Target, an endoglucanase from Pirellulaceae: MRPIYWGPCLFVVVISLMRVHESSQADHVLKQDFPTSIGVSIAGPEFGTHHSDFSNANPGVFEVDYTYPGASTIEPLAQRGIRLMRLPVRWERLQPALGEELDPQELDRLVRTIAQVRASEARVIIDLHNYGRYRTLTARGPRDCIIDQRIDGQTPVSSEHLADLWTRLAIHFHDNSTVIAYGLMNEPHDMGRSKWDEISQRSVDAIRAVDQQTWLLVAGDAWSSTEKFSRVNGPDAWINDATGRVLYEGHCYLDHDSSGQYKLSFAEEAFNDPSIRQRPAKRLQPFVEWCQQNRVRGFVGEFGVPVDDANWNDLFSEMLVQMDQADLGGCVWAAGPWWADYPLSVEVGHSKELDPLSLRKIVERN

Starting binder, a 70-residue minibinder: MTTPDERALAAMTDDELYRALRALVAKDGVSTAEKNKLRYDMYVQFHLGGSPEDRREAIEFAARVIAKHR

The two are predicted to dock like this:
Amino acid sequence: MRPIYWGPCLFVVVISLMRVHESSQADHVLKQDFPTSIGVSIAGPEFGTHHSDFSNANPGVFEVDYTYPGASTIEPLAQRGIRLMRLPVRWERLQPALGEELDPQELDRLVRTIAQVRASEARVIIDLHNYGRYRTLTARGPRDCIIDQRIDGQTPVSSEHLADLWTRLAIHFHDNSTVIAYGLMNEPHDMGRSKWDEISQRSVDAIRAVDQQTWLLVAGDAWSSTEKFSRVNGPDAWINDATGRVLYEGHCYLDHDSSGQYKLSFAEEAFNDPSIRQRPAKRLQPFVEWCQQNRVRGFVGEFGVPVDDANWNDLFSEMLVQMDQADLGGCVWAAGPWWADYPLSVEVGHSKELDPLSLRKIVERN
Amino acid sequence: MTTPDERALAAMTDDELYRALRALVAKDGVSTAEKNKLRYDMYVQFHLGGSPEDRREAIEFAARVIAKHR
Repeated sequence: MRPIYWGPCLFVVVISLMRVHESSQADHVLKQDFPTSIGVSIAGPEFGTHHSDFSNANPGVFEVDYTYPGASTIEPLAQRGIRLMRLPVRWERLQPALGEELDPQELDRLVRTIAQVRASEARVIIDLHNYGRYRTLTARGPRDCIIDQRIDGQTPVSSEHLADLWTRLAIHFHDNSTVIAYGLMNEPHDMGRSKWDEISQRSVDAIRAVDQQTWLLVAGDAWSSTEKFSRVNGPDAWINDATGRVLYEGHCYLDHDSSGQYKLSFAEEAFNDPSIRQRPAKRLQPFVEWCQQNRVRGFVGEFGVPVDDANWNDLFSEMLVQMDQADLGGCVWAAGPWWADYPLSVEVGHSKELDPLSLRKIVERN
Repeated sequence: MTTPDERALAAMTDDELYRALRALVAKDGVSTAEKNKLRYDMYVQFHLGGSPEDRREAIEFAARVIAKHR
């Protein structure tokens, strides 16, 4: 092959190759590295799931019980430099019949939302927001079924079912450069005899049979608590993945019970805890140390404070400093079109005159 | 002083209250801002496990929406 034809040759296949090259290179580079900048979770698709009638047989009505974010949420965040968006989705809505095809309407909603993120030049994490469970209709009505738990002599939801879901999603998204990662499960908790390490590994294996490129975010038991991560999940990282494209996901709130509800004022919290200024380190550093000891990468998939409270935001700033020092990325919880006056909302327009203080701090950090 | 709408909502079970709030969200003429507040109140009450105070506030707002759009 003579590069002479290629020298200054503008016609040359080089021009076509360079257009393809630039697109391929950008997509390839973005999937090859996982950012340490701070993103935002954008809630909506997980709404309407905590009432007695919810199940795979009654997963809710779009735009009544839940929504997907549109350009009105996504574009203002991206215009401020937010380039990473964590999107909660529900398994029961995506796959109402376990082991079967994805629901075409729900998949279309997910695909359209990802296209909006792409149009804003950002990346998305698909966050399976299911807590280690799938809510299915049983003879006694709807029931939250822990993966691999036996119920009445049956295993209604198995690790093979979760692996099947992820195979189907990976088939759709493995070549979509906007999908930078799969969040395998949000906040597994109280897994009992179900072995979360084996369950998560099975999904990793299933994904890697069809997708060698997309990053995998792997949560721990006990709601992915950063403070409890080593104690609950043990001292050793448990995922085997030849690609090495795995991050362990921790969640870290700063209110007294780590719930993220912030029911007490900062003044009440500080009165009750004279060492409150050390709380960011106390809750985050066990996870940092666990990642360092295991030579693995971490990700803080949820954290946040009352977004306009100056005192809580001083602690939030300290957490951002520690994340930066440890090379941890994360996603703040949360933006979304349905938050109204939610104190943790970083939705653009939430605060009347200025962007939420927490949003301004992550923009400045990035 | 509680209103009759507030008393009716307060007497509901959690399932009945969820369905009542959902019906308001689906009602024509309720503004986007009102719908979003109802959706957030449902989220607090039923997803986050809201306190008795959270439940009372959700009921008070829902009663105002009912009265305004009667």

The site is made of target loops, including stretches within E46–D65 and P337–P343. The binder meets it mainly through helices 2 and 3. All structures and binding effects here come from computation, not measurement. Each round builds on the best design so far, the parent sequence, and all changes are in the binder.

Round 1 makes Y18→H, R22→K and R39→Y. Y18 lies against target H51 and hydrogen-bonds to target D65, R22 salt-bridges to that aspartate, and R39 bonds to the backbone of target E63. The predicted verdict for binding is severe impairment. No reliable pose emerges, so the loss cannot be traced to particular contacts.

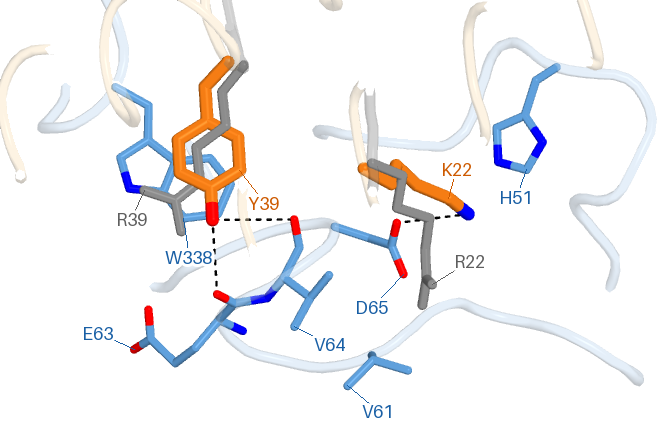
R39→Y and R22→K near target E63, V64, D65 and W338, with old side chains gray, new ones orange and target residues blue. Each close-up shows one of several predicted models, with close polar atoms joined by dashes; a bond that most other predictions lack is treated as absent in the text.

Round 2 pairs R22→K with D54→E in helix 4, where D54 only grazes target K263. Together they are predicted to impair binding. K22 keeps the bridge to target D65 and E54 forms one with K263, so the contacts do not explain the decline.

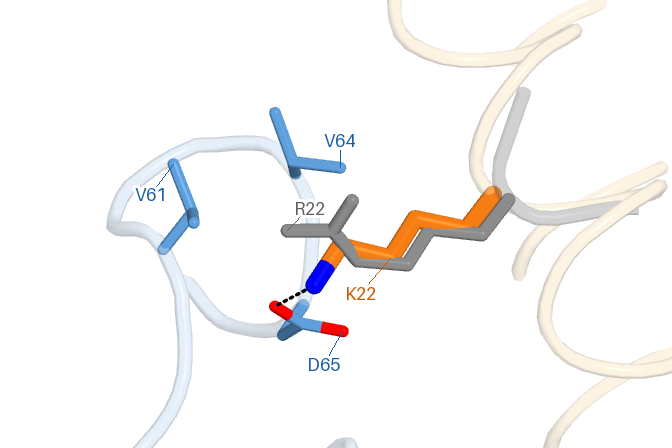
R22→K beside target V61, V64 and D65.

Round 3 evaluates R19→Q, Y43→F and L48→Y. R19 salt-bridges to target D53, Y43 rests on target F47 and W339, and the backbone of loop residue L48 bonds to target Q261. This binder is expected to bind about as strongly as the parent sequence. F43 keeps the aromatic packing, suggesting that the ring matters more than the hydroxyl. Q19 and Y48 give up their predecessors' bonds at no evident net cost.

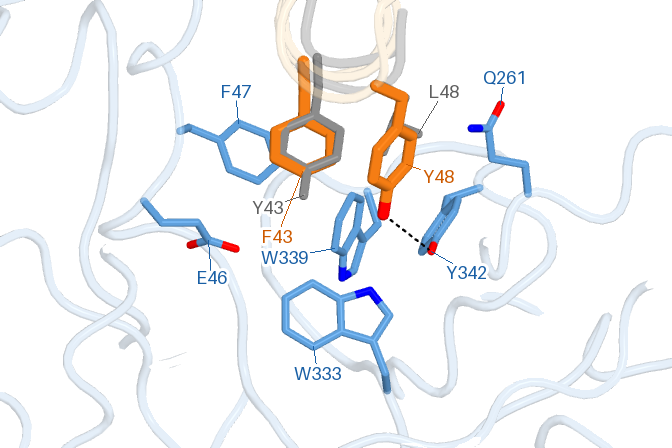
Y43→F and L48→Y among target F47, Q261, W333, W339 and Y342.

Round 4 makes D14→R, at a helix 2 position without steady target contact, and L48→N, facing target Q261. Predicted recognition of the target improves. N48 nestles against Q261, binder F46 gains contact with target H51, and R14 forms no lasting contact. A small polar residue may suit the loop, or added positive charge may suit this acidic site. Both changes carry forward.

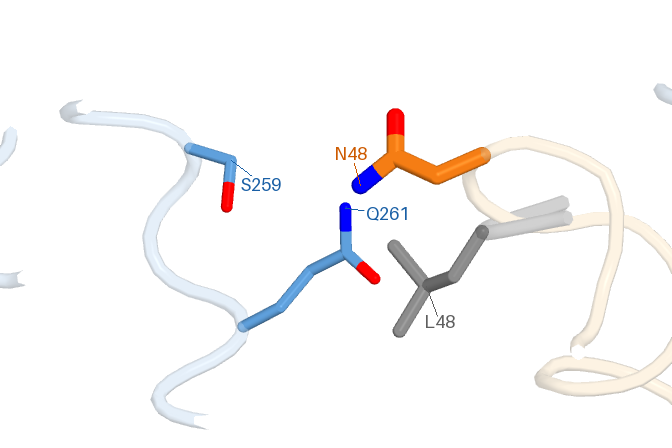
L48→N beside target S259 and Q261.

Round 5 makes T3→S, K37→Q and D41→R. Of the old residues, only K37 in helix 3 steadily engages the target, through a salt bridge to D341. Against the parent sequence, this variant likely wins on binding. Q37 hydrogen-bonds to D341 and packs against target A340, while binder R39 adds a bond to the backbone of target V64. S3 and R41 make no steady contact, though replacing D41 may ease repulsion from D341. All three carry forward, with the credit unresolved.

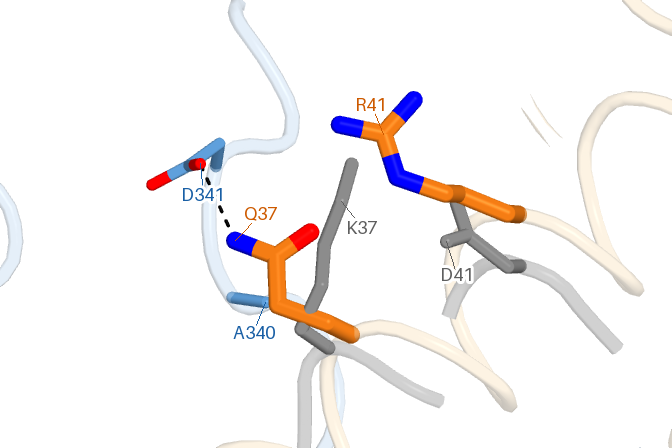
K37→Q and D41→R near target A340 and D341.

Round 6 makes Q37→V and R39→I, replacing the hydrogen-bond partners of target D341 and the E63–V64 backbone. The computed outcome is negative for binding. V37 scarcely reaches target A340, and I39 packs against target F47 and W338. Neither side chain can donate a hydrogen bond, and the packing apparently fails to compensate.

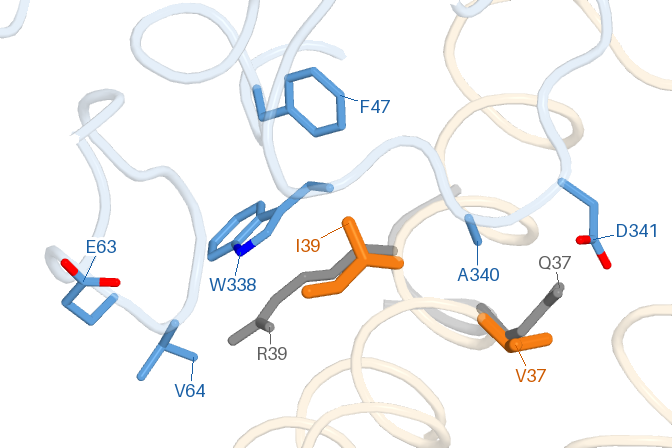
R39→I and Q37→V with target F47, E63, V64, W338, A340 and D341.

Round 7 combines R19→Q, at the bridge to target D53, with H47→G, whose histidine packs against and hydrogen-bonds to target H50. The predicted verdict is impairment. Both new residues merely brush the target, and R39 loses its bond to target V64. Since R19→Q was tolerated in round 3, the combined losses may be what matters.

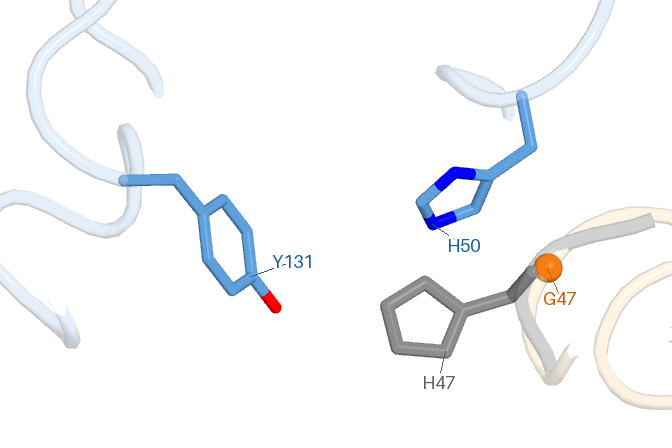
H47→G near target H50 and Y131.

Round 8 repeats R19→Q and H47→G and adds Q37→K, replacing the glutamine bonded to target D341. The set is predicted to impair binding. K37 only skims target A340 and does not recover its original salt bridge, so restoring the charge offers no rescue here.

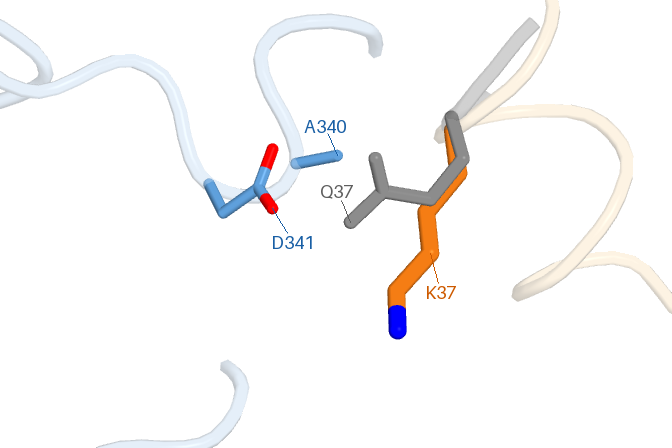
Q37→K beside target A340 and D341.

Round 9 evaluates R22→F and Q37→M, at the polar links to target D65 and D341. This binder is expected to bind far more weakly than the parent sequence. F22 spreads over target V61, V64 and D65, and M37 lies against target A340 and D341. Both aspartates now face nonpolar groups where they had polar partners, a probable cost.

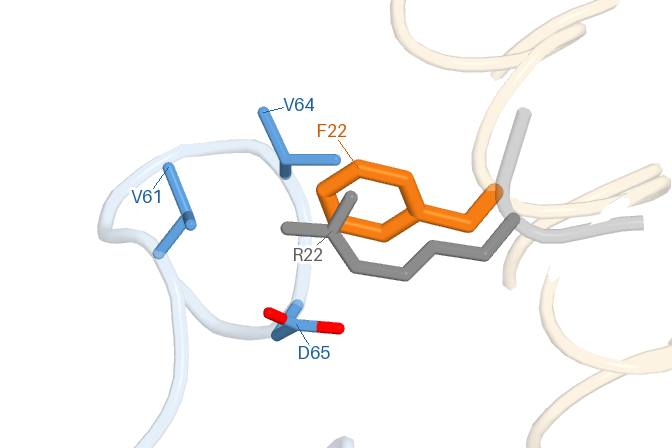
R22→F with target V61, V64 and D65.

Round 10 makes D15→Y, R22→F and N36→W. D15 hydrogen-bonds to target S52, R22 pairs with target D65, and N36 bonds to the backbone of target P337 while touching W338. Predicted recognition is far poorer. The model finds no dependable pose; bulky rings may simply not fit these polar positions.

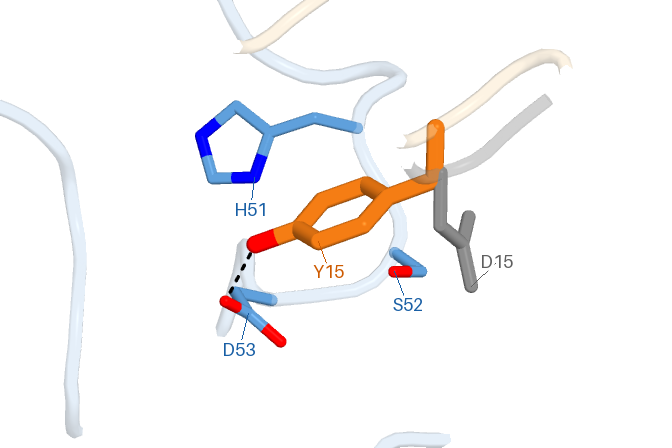
D15→Y near target H51, S52 and D53.

Round 11 makes R19→F, Q37→E and N48→D, at the contacts with target D53, D341 and Q261 respectively. The variant likely loses heavily on binding. F19 makes little contact, and D48 still touches Q261 but loses the backbone bond that N48 makes in the parent sequence. E37 sits near target D341, and binder D15 near target D53, so repulsion between like charges is a plausible cause.

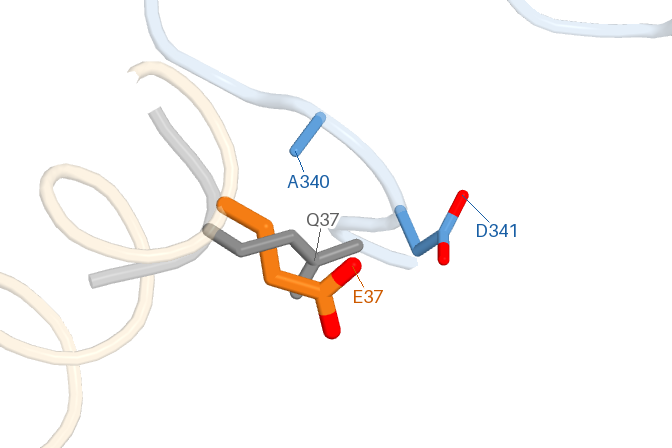
Q37→E beside target A340 and D341.

Round 12 makes R14→Y, Q37→L and Y40→F. R14 grazes target H50, Q37 bonds to target D341, and Y40 rests on target W339, D341 and Y342. The computed outcome is strongly negative. Y14 bonds to the H50 backbone, F40 keeps its packing, and binder R41 gains a bridge to D341. L37 touches A340 without glutamine's hydrogen bond, which may contribute, but the contacts hardly explain so large a drop.

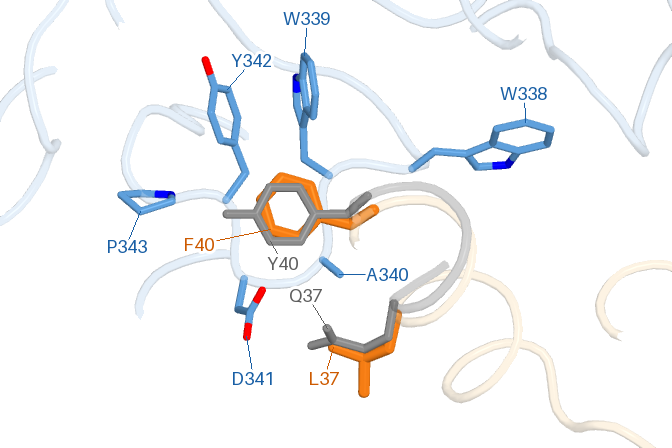
Y40→F and Q37→L near target W339, A340, D341 and Y342.

Round 13 makes Y40→H, Y43→N and N48→Q. Both tyrosines press on target W339, and N48 meets target Q261. The predicted verdict is severe impairment. H40 keeps W339 and Y342 but loses target D341, N43 touches only target F47, and Q48 retains the backbone bond. Smaller, more polar side chains probably cover this aromatic patch poorly.

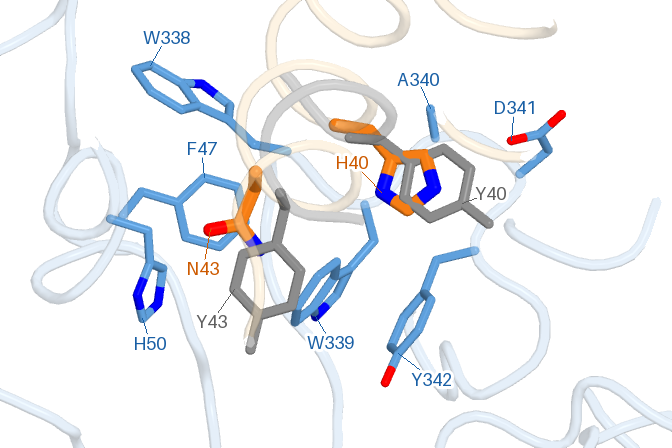
Y40→H and Y43→N with target F47, W339, D341 and Y342.

Round 14 makes Y18→H, H47→G and N48→L, whose old residues contact target H51, H50 and Q261 respectively. These are predicted to have little effect on binding, and the parent sequence stays. H18 and L48 preserve their contacts. G47 largely lets go of H50, perhaps offset by a new hydrogen bond from binder Y43 to target E46. This suggests that Y18→H alone does not account for round 1.

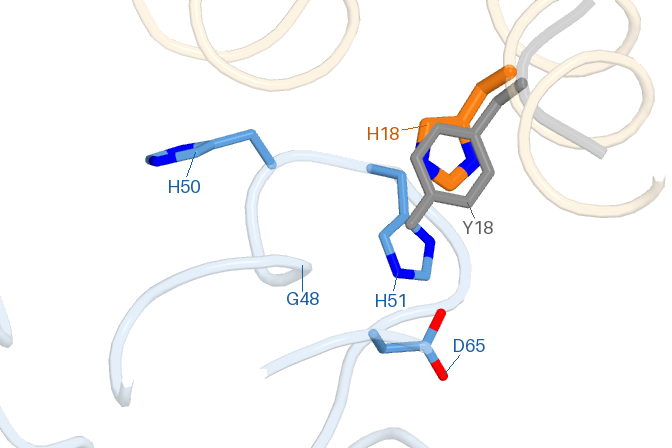
Y18→H near target H50, H51 and D65.

Round 15 evaluates Q37→N and N48→K, at the contacts with target D341 and Q261. This binder is expected to bind more weakly than the parent sequence. K48 keeps its contacts, but N37 hardly reaches target A340 or D341, and binder N36 loses its bond to target P337. Asparagine, one methylene shorter than glutamine, may lack the reach.

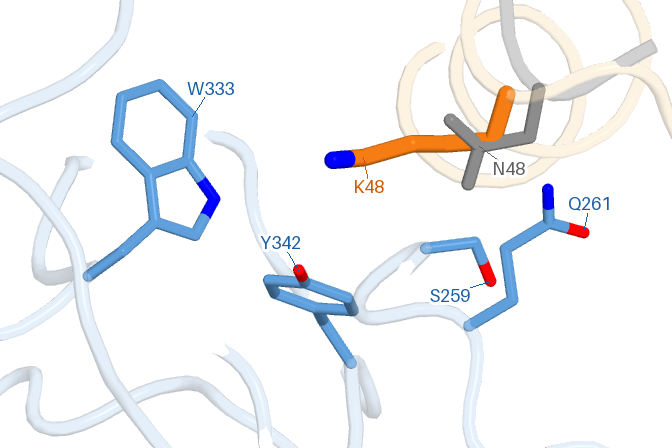
N48→K near target S259, Q261, W333 and Y342.

The best design is the round 5 sequence, with T3→S, D14→R, K37→Q, D41→R and L48→N. Its modelled interface is confident, and it is predicted to bind far better than the start.

Final binder: MTSPDERALAAMTRDELYRALRALVAKDGVSTAEKNQLRYRMYVQFHNGGSPEDRREAIEFAARVIAKHR

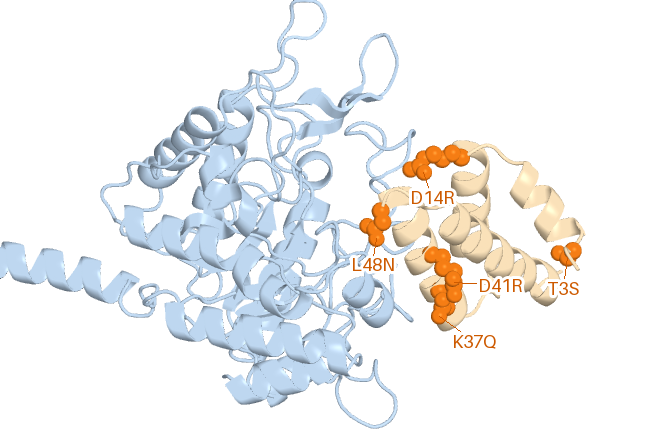
The final complex, with the target pale blue, the binder pale orange and side chains that differ from the start as orange spheres.

The predictions favor an aromatic center surrounded by polar contacts, though no change was tested alone. Binder positions 40 and 43 appear to need large rings against target F47, W339 and Y342, with phenylalanine tolerated at 43. Arginine is favored at 22 for target D65 and at 39 for the target E63–V64 backbone. Glutamine at 37 suits target A340 and D341, while D15 and N36 supply hydrogen bonds to target S52 and P337. Binder positions 18, 19, 47 and 48 look more forgiving, although losing R19 and H47 together is disfavored. The predictions argue against acidic residues near target D341, smaller polar residues on the aromatic patch, and trading the surrounding polar bonds for hydrophobic bulk.